Researcher: The target is an inhibitor I9 domain-containing protein from leotiomyceta: MSNRTKIRVTYDSLESYSSNGGNVSDIIEKDTGRPVAQTRSLPPFILPVELTESAITQLKAISGIKVEDVPNEENR

The starting antibody Fv, numbered sequentially along each chain, is: VH: QVQLVQSGAEVKKPGASVKVSCKASGYTFTDFLMHWVRQAPGQGLEWVGWIYPGDGETFYAQKFRGRVTMTRDTSISTAYMELSRLRSDDTAVYYCARVNPDYGPDVFDYWGRGTLVTVSS VL: QAVLTQPPSVSGAPGQRVTISCTGSSSNIGGGYRAHWYQQLPGTAPKLLIYGNKYRFSGVPDRFSGSKSGTSASLAITGLQAEDEADYYCQSFDNSLKAPVFGGGTQLTVL

In silico complex, binder last:
Amino acid sequence: MSNRTKIRVTYDSLESYSSNGGNVSDIIEKDTGRPVAQTRSLPPFILPVELTESAITQLKAISGIKVEDVPNEENR
Amino acid sequence: QVQLVQSGAEVKKPGASVKVSCKASGYTFTDFLMHWVRQAPGQGLEWVGWIYPGDGETFYAQKFRGRVTMTRDTSISTAYMELSRLRSDDTAVYYCARVNPDYGPDVFDYWGRGTLVTVSS
Amino acid sequence: QAVLTQPPSVSGAPGQRVTISCTGSSSNIGGGYRAHWYQQLPGTAPKLLIYGNKYRFSGVPDRFSGSKSGTSASLAITGLQAEDEADYYCQSFDNSLKAPVFGGGTQLTVL
């Protein structure tokens, strides 16, 4: 398995979700092999997910979203 | 049992405005984006914009910006689209359509039956 | 002009298979955006058939199927029936326009 990092992806606005949600979901689902896990709120909250560096790089190229490492500790 | 019931057909002159309504039932109106899509006679589908009924936020296609206003009344679960400074090429059937994020951010799972707006001199 | 390109018409006999193509670009289908399909019977609103390239909406018979490859999507209808005579629209999202975009529609005639 490739190295994976636990990542939080956040939409900055409802417009960002409307514009980027399809692309973000496609990147995550191709990288994980599973549907994106997210809430039904608008914009949805994407549950933290372990992604390869390739997926992280693709996500960081999208304007209007935040891509952040999630600490791997019990402080969550 | 999701239903979107739209207002009746309208005939307008160039320069006038029209306001189309879309009453939602069978689901929580404020939880889903409502989009508007139009279809000129014998033509394809053209997206107009969306409204989020939860807080009233809107986003319009660039072509309609400045002429379209989308609103809602959450007490009667009704969305509205108003188009101003009408011209003959605005003649179309105007549909409201719901987006269900469970299927995707751009998937129109239920549509109203449409409202024909005819603009003629 | 429609952003997504579909053939204007296709035809088939009852029981046959037909396919309808939908060609986009790198700003939509080719850019990681999914394809969806709608059926529009004469005088009615569009109805969702296929979403997310290949998933059938509730109540849609399994003789309808969808696929996506590269910048194109395809709708296949097997076991063609008279009630399938309708217009079919593909739809995706375009990143440059920041908007849902549609194909020009395909009129299916059942002979």

Modeller: Every structure and binding outcome here comes from computation rather than measurement.

Researcher: What does heavy-chain Y52W/light-chain R34S do?

Modeller: It is predicted to diminish binding sharply, so the starting design remains the parent. In that design, Y52 in CDR-H2 rests against target L14 and L42, while R34 in CDR-L1 forms a salt bridge with target E29. The candidate cannot be placed reliably on the target. Extra bulk, lost charge or both could be responsible.

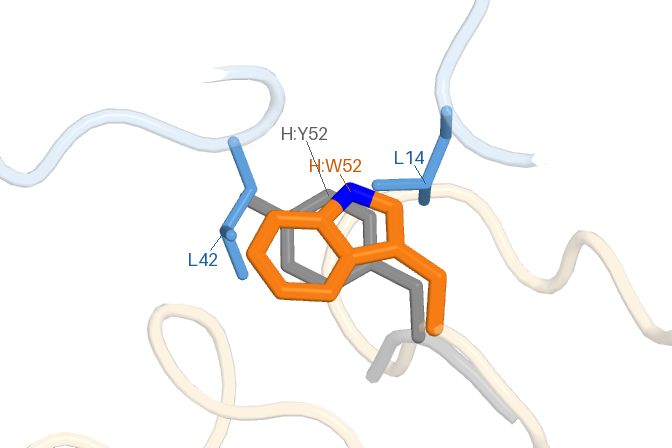
Heavy-chain Y52W is overlaid on the parent's pose, with the old side chain gray, the new one orange and target L14 and L42 blue. These views use one predicted model apiece and draw its polar contacts as dashes; the description keeps to bonds found in a majority of the models.

Researcher: And heavy-chain N100D/light-chain G32N?

Modeller: The modelled interaction gets stronger, and this becomes the parent. In CDR-H3, N100 has no lasting contact, whereas D100 pairs with positively charged target R40. In CDR-L1, glycine only grazes the surface, but N32 hydrogen-bonds to target N23 and K30 and lies against D26. Light-chain R34 also gains a salt bridge to target D26. Either edit could contribute.

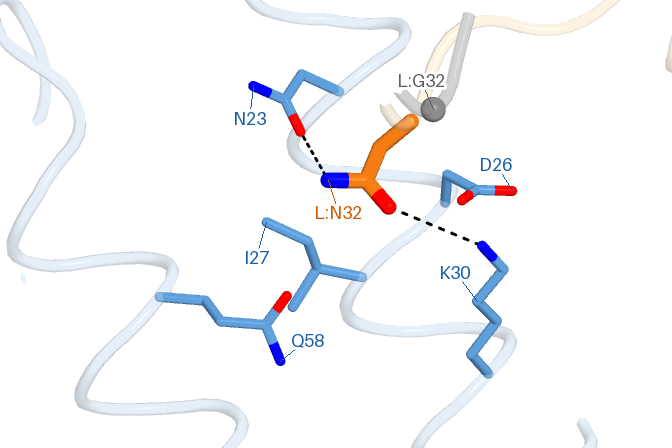
Light-chain G32N is shown with target N23, D26, I27, K30 and Q58.

Researcher: What about heavy-chain D55S/light-chain P100A?

Modeller: The pair is expected to enhance affinity, and both edits carry forward. Neither position, in CDR-H2 and CDR-L3 respectively, engages the target consistently before or after. Heavy-chain P105 picks up packing against target S18, but the contacts do not clearly explain the gain.

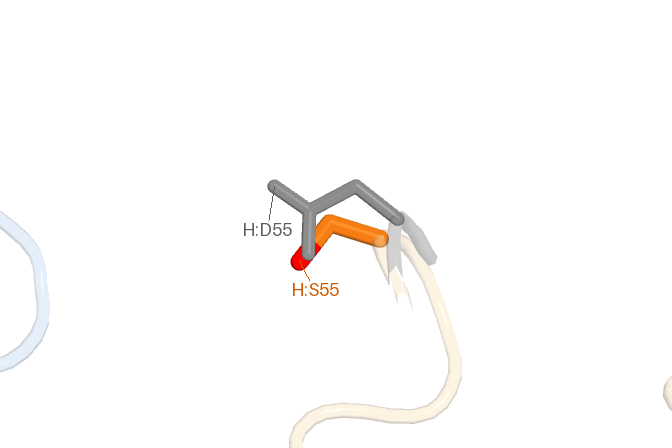
Heavy-chain D55S is shown with no target residue near enough to draw.

Researcher: How does heavy-chain F32H/P101E fare?

Modeller: It is predicted to be harmful, so the parent stays. F32 in CDR-H1 brushes target R40 and L42, while histidine holds no stable contact. In CDR-H3, E101 keeps proline's contact with target L42 and adds Y17. However, heavy-chain D102 and P105 lose some packing, and light-chain N32 loses its hydrogen bond to target K30. Removing proline may loosen the loop.

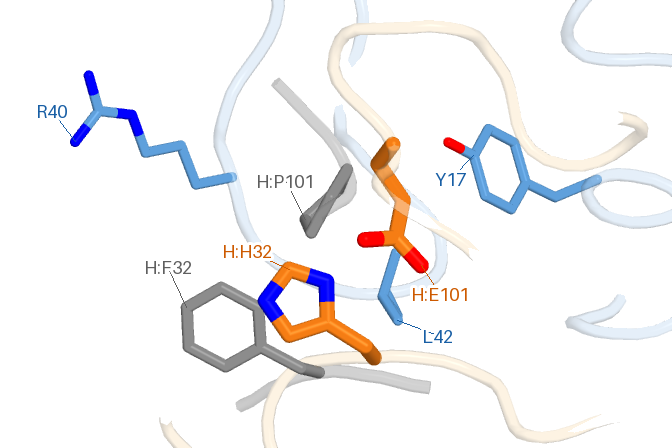
Heavy-chain F32H/P101E appears beside target Y17, R40 and L42.

Researcher: What happens with heavy-chain L33W/light-chain Y33W?

Modeller: The modelled interaction gets much weaker, and neither edit is kept. In CDR-H1, tryptophan retains leucine's contact with target L14 but trades L42 for Y17 and S18. In CDR-L1, tryptophan spreads over target S19, N20, G22 and N23 but loses tyrosine's hydrogen bond to the S19 backbone. Broader coverage apparently cannot replace a specific fit.

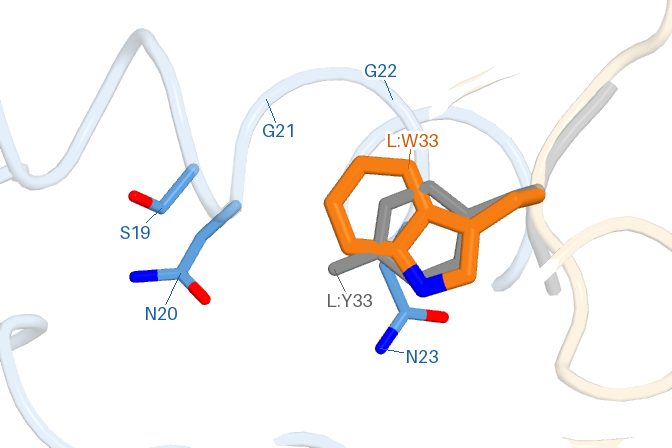
Light-chain Y33W is drawn with target S19 through N23.

Researcher: And light-chain R34S/K98L?

Modeller: It is expected to reduce affinity greatly and is dropped. R34 forms salt bridges with target D26 and E29 and a hydrogen bond to the S25 backbone, all of which serine loses. In CDR-L3, K98 skims target S19, whereas L98 meets L42 in a changed binding pose. Arginine may anchor the orientation, though its effect is not isolated.

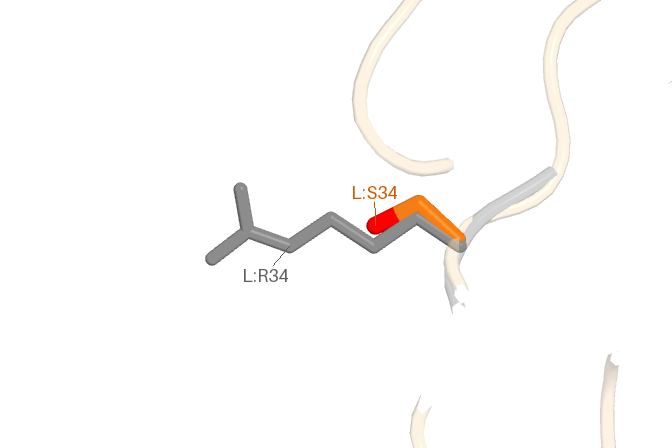
Light-chain R34S is shown with the old binder overlaid on the new pose and no target residue close enough to draw.

Researcher: What comes of heavy-chain F32H/light-chain N32R?

Modeller: This candidate is predicted to diminish binding, leaving the parent in place. The histidine hydrogen-bonds to target R40, but heavy-chain D102 loses packing there. The arginine pairs with target D26 and bonds to Q58, yet puts positive charge beside K30, which asparagine hydrogen-bonds to. Light-chain Y33 also trades its bond with target S19 for one with N20. Repulsion and rearrangement may outweigh the gains.

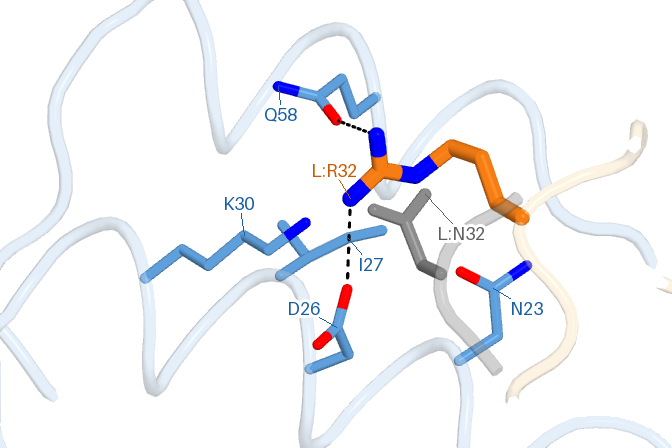
Light-chain N32R appears among target N23, D26, I27, K30 and Q58.

Researcher: How about heavy-chain L33M/light-chain I29L?

Modeller: It is predicted to boost binding and becomes the parent. Methionine touches target L14 and L42, just as leucine does, and light-chain position 29 in CDR-L1 has no persistent target contact either way. Flexible methionine might fit the two leucines more closely, but the contacts do not show which edit helps.

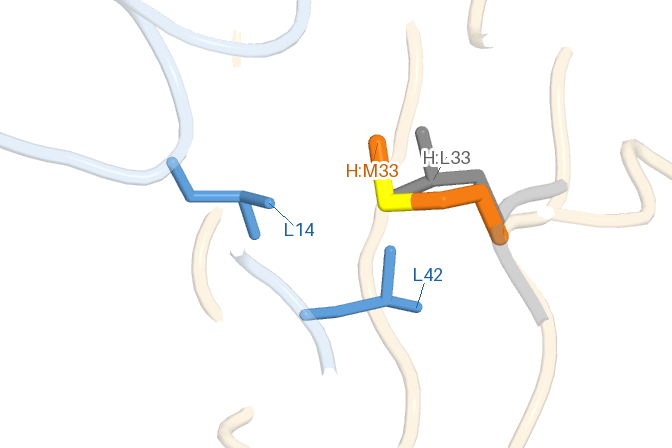
Heavy-chain L33M is shown with target L14 and L42.

Researcher: What does light-chain G31Q/Y55F change?

Modeller: It is predicted to be harmless but offers no clear gain, so it is not adopted. Position 31 in CDR-L1 only grazes target N23 with either residue. In CDR-L2, phenylalanine loses tyrosine's faint contact with target E29. Both sites seem peripheral.

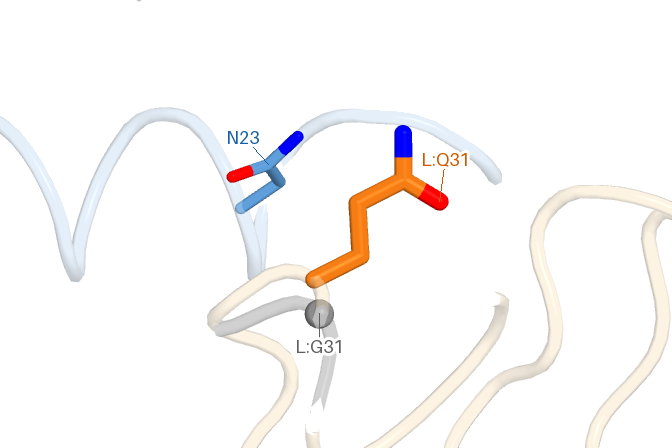
Light-chain G31Q is drawn near target N23.

Researcher: And heavy-chain M33F/light-chain N32R?

Modeller: The modelled interaction gets far weaker, and the parent stands. Phenylalanine keeps target L14 and L42 and adds Y17. Arginine again reaches target D26 and Q58, but gives up asparagine's hydrogen bonds to N23 and K30 and sits near K30's like charge. Both the rigid ring and the repulsion are plausible costs.

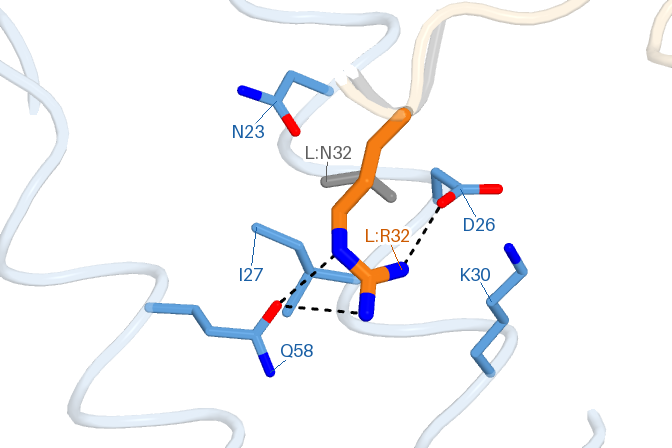
Light-chain N32R is shown beside target N23, D26, I27, K30 and Q58.

Researcher: Where does heavy-chain Y52D/light-chain Y55F land?

Modeller: It is predicted to be very harmful and is discarded. Y52 spans target L14 and L42, while aspartate reaches only L14. F55 again loses a marginal contact with target E29. Since Y55F is tolerated alongside light-chain G31Q, the likelier cause is replacing an aromatic ring with a charge against greasy side chains.

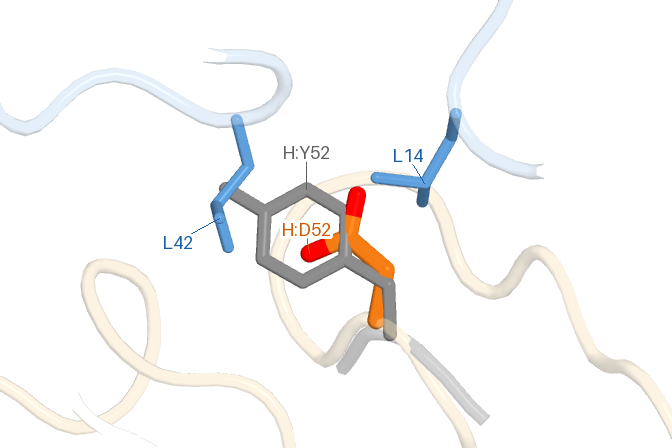
Heavy-chain Y52D appears with target L14 and L42.

Researcher: What about light-chain Y33E/R34Y?

Modeller: That is expected to reduce affinity severely, so neither edit stays. In the parent, Y33 bonds to the backbone of target S19 and covers G22 and N23, while R34 pairs with D26 and E29. No dependable pose emerges for the candidate. Making this loop more negative probably suits the acidic patch poorly.

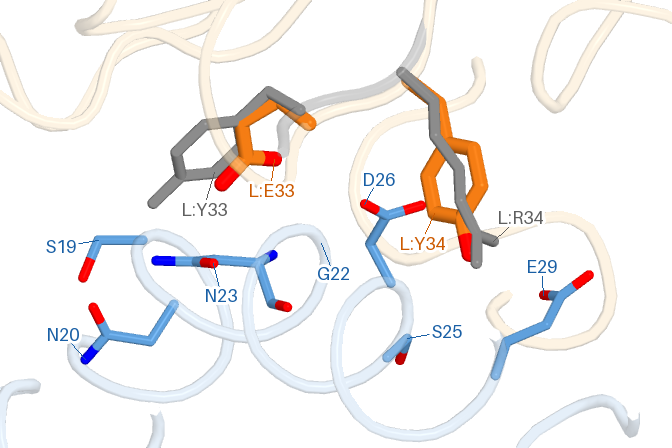
Light-chain Y33E/R34Y is overlaid on the parent's pose near target S19, G22, N23, D26 and E29.

Researcher: How does heavy-chain P101Y/P105R do?

Modeller: It is predicted to diminish binding greatly and is set aside. In the parent's CDR-H3, P101 lies against target R40 and L42, and P105 against Y17, S18 and G21. The candidate's placement is uncertain, so its contacts are unknown. Larger residues may crowd the surface or undo a loop shape held by the prolines.

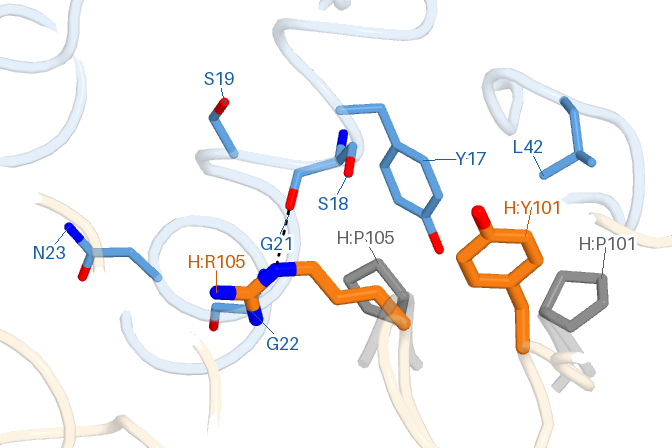
Heavy-chain P101Y/P105R is overlaid on the parent's pose near target Y17, S18, G21 and L42.

Researcher: And heavy-chain F59L/light-chain F93N?

Modeller: The modelled interaction gets weaker, so the parent is retained. In CDR-H2, leucine preserves F59's contact with target E15. In CDR-L3, asparagine replaces F93's packing against target S18 and S19 with hydrogen bonds to their backbone. Meanwhile, heavy-chain M33 loses target L42, and light-chain N32 and Y33 lose their bonds to target N23 and S19. The rings may help seat the wider interface.

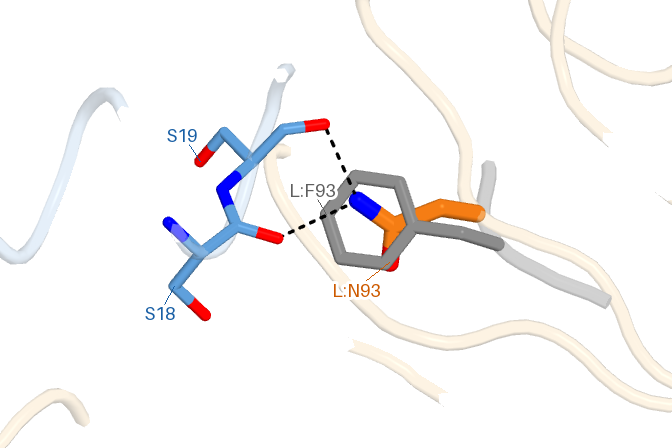
Light-chain F93N is drawn with target S18 and S19.

Researcher: What follows from heavy-chain D31E/light-chain N32D?

Modeller: The pair is predicted to be strongly harmful and is not kept. Position 31 in CDR-H1 stays at the fringe, near target L42. Light-chain D32 forms a salt bridge with target K30, but loses the hydrogen bond to N23 and brings negative charge near D26. Heavy-chain M33 also loses target L14. This mirrors arginine, suggesting that either charge meets a repelling neighbour.

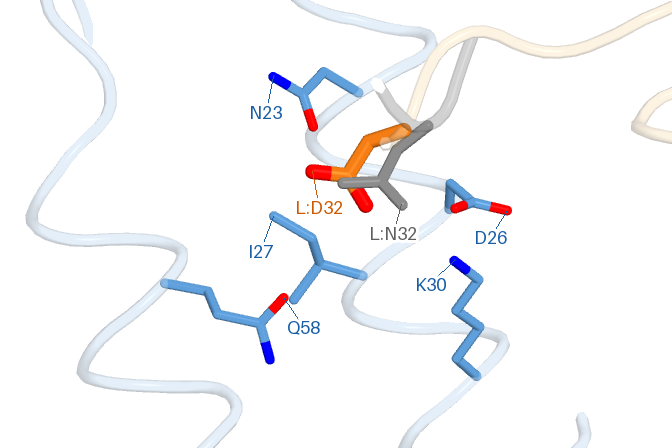
Light-chain N32D appears with target N23, D26, I27, K30 and Q58.

Researcher: How about heavy-chain M33F/light-chain N32S?

Modeller: It is expected to reduce affinity, and the parent stays. Phenylalanine again adds target Y17 to L14 and L42, while the short serine loses asparagine's bonds to target N23 and K30 and only skims the surface. The drop is smaller than when M33F accompanies light-chain N32R, so serine seems less costly than arginine in this setting.

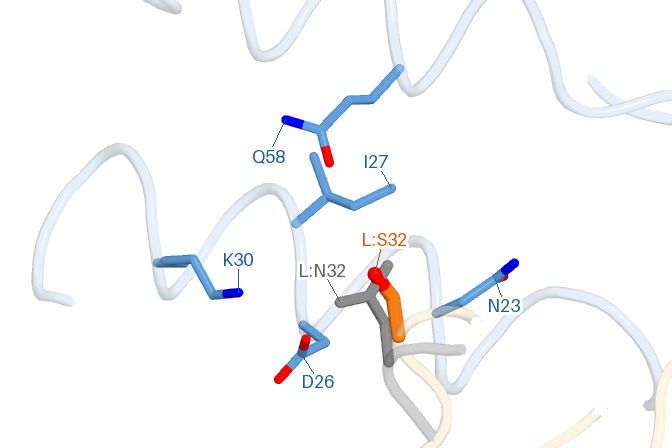
Light-chain N32S is shown near target N23, D26, I27, K30 and Q58.

Researcher: And light-chain G31A/N32Y?

Modeller: Predicted binding is about unchanged, so the parent is kept. A31, like glycine, just brushes target N23. Y32 gives up asparagine's hydrogen bonds but lies against target N23, I27 and Q58, bonding to Q58. Light-chain Y33 and N53 gain hydrogen bonds to target N23 and D26 respectively. The new contacts appear to offset the losses.

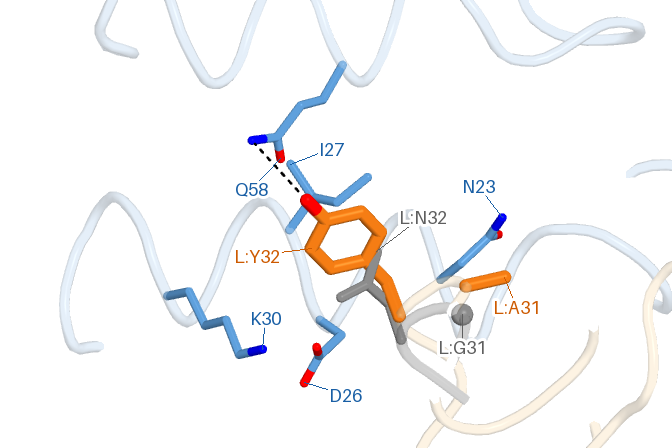
Light-chain G31A/N32Y is drawn with target N23, D26, I27, K30 and Q58.

Researcher: Which design is best overall?

Modeller: The one combining heavy-chain L33M/D55S/N100D with light-chain I29L/G32N/P100A. It has a confidently modelled interface and is predicted to bind far better than the start. Its sequence is: VH: QVQLVQSGAEVKKPGASVKVSCKASGYTFTDFMMHWVRQAPGQGLEWVGWIYPGSGETFYAQKFRGRVTMTRDTSISTAYMELSRLRSDDTAVYYCARVDPDYGPDVFDYWGRGTLVTVSS VL: QAVLTQPPSVSGAPGQRVTISCTGSSSNLGGNYRAHWYQQLPGTAPKLLIYGNKYRFSGVPDRFSGSKSGTSASLAITGLQAEDEADYYCQSFDNSLKAAVFGGGTQLTVL

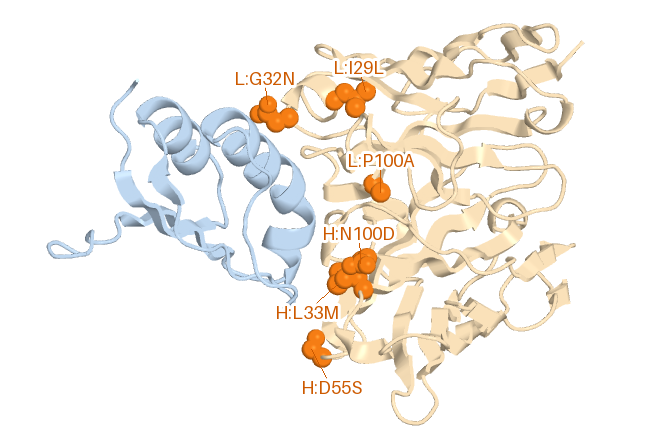
The final complex shows the target in pale blue and the binder in pale orange, with side chains that differ from the start as orange spheres.

Researcher: What does this target want from a binder?

Modeller: The predictions favor covering target L14 and L42 with methionine at heavy-chain 33 and tyrosine at 52. The aromatic rings of heavy-chain W50 and F59 and light-chain F93 line the target helix from L14 to S19. Heavy-chain D100 and D102 supply negative charge for target R40, with compact prolines at 101 and 105.

On the light chain, they favor Y33 for its bond to the target S19 backbone, and positive R34 for target D26 and E29. Light-chain position 32 faces both target D26 and K30, and seems to suit a neutral side chain long enough to hydrogen-bond, such as asparagine or tyrosine.

Because the edits come in pairs, these individual preferences are inferences. With that caution, the predictions favor avoiding a charge at light-chain 32, large rings at heavy-chain 33, tryptophan or aspartate at heavy-chain 52, and replacement of the CDR-H3 prolines or light-chain Y33, R34 and F93.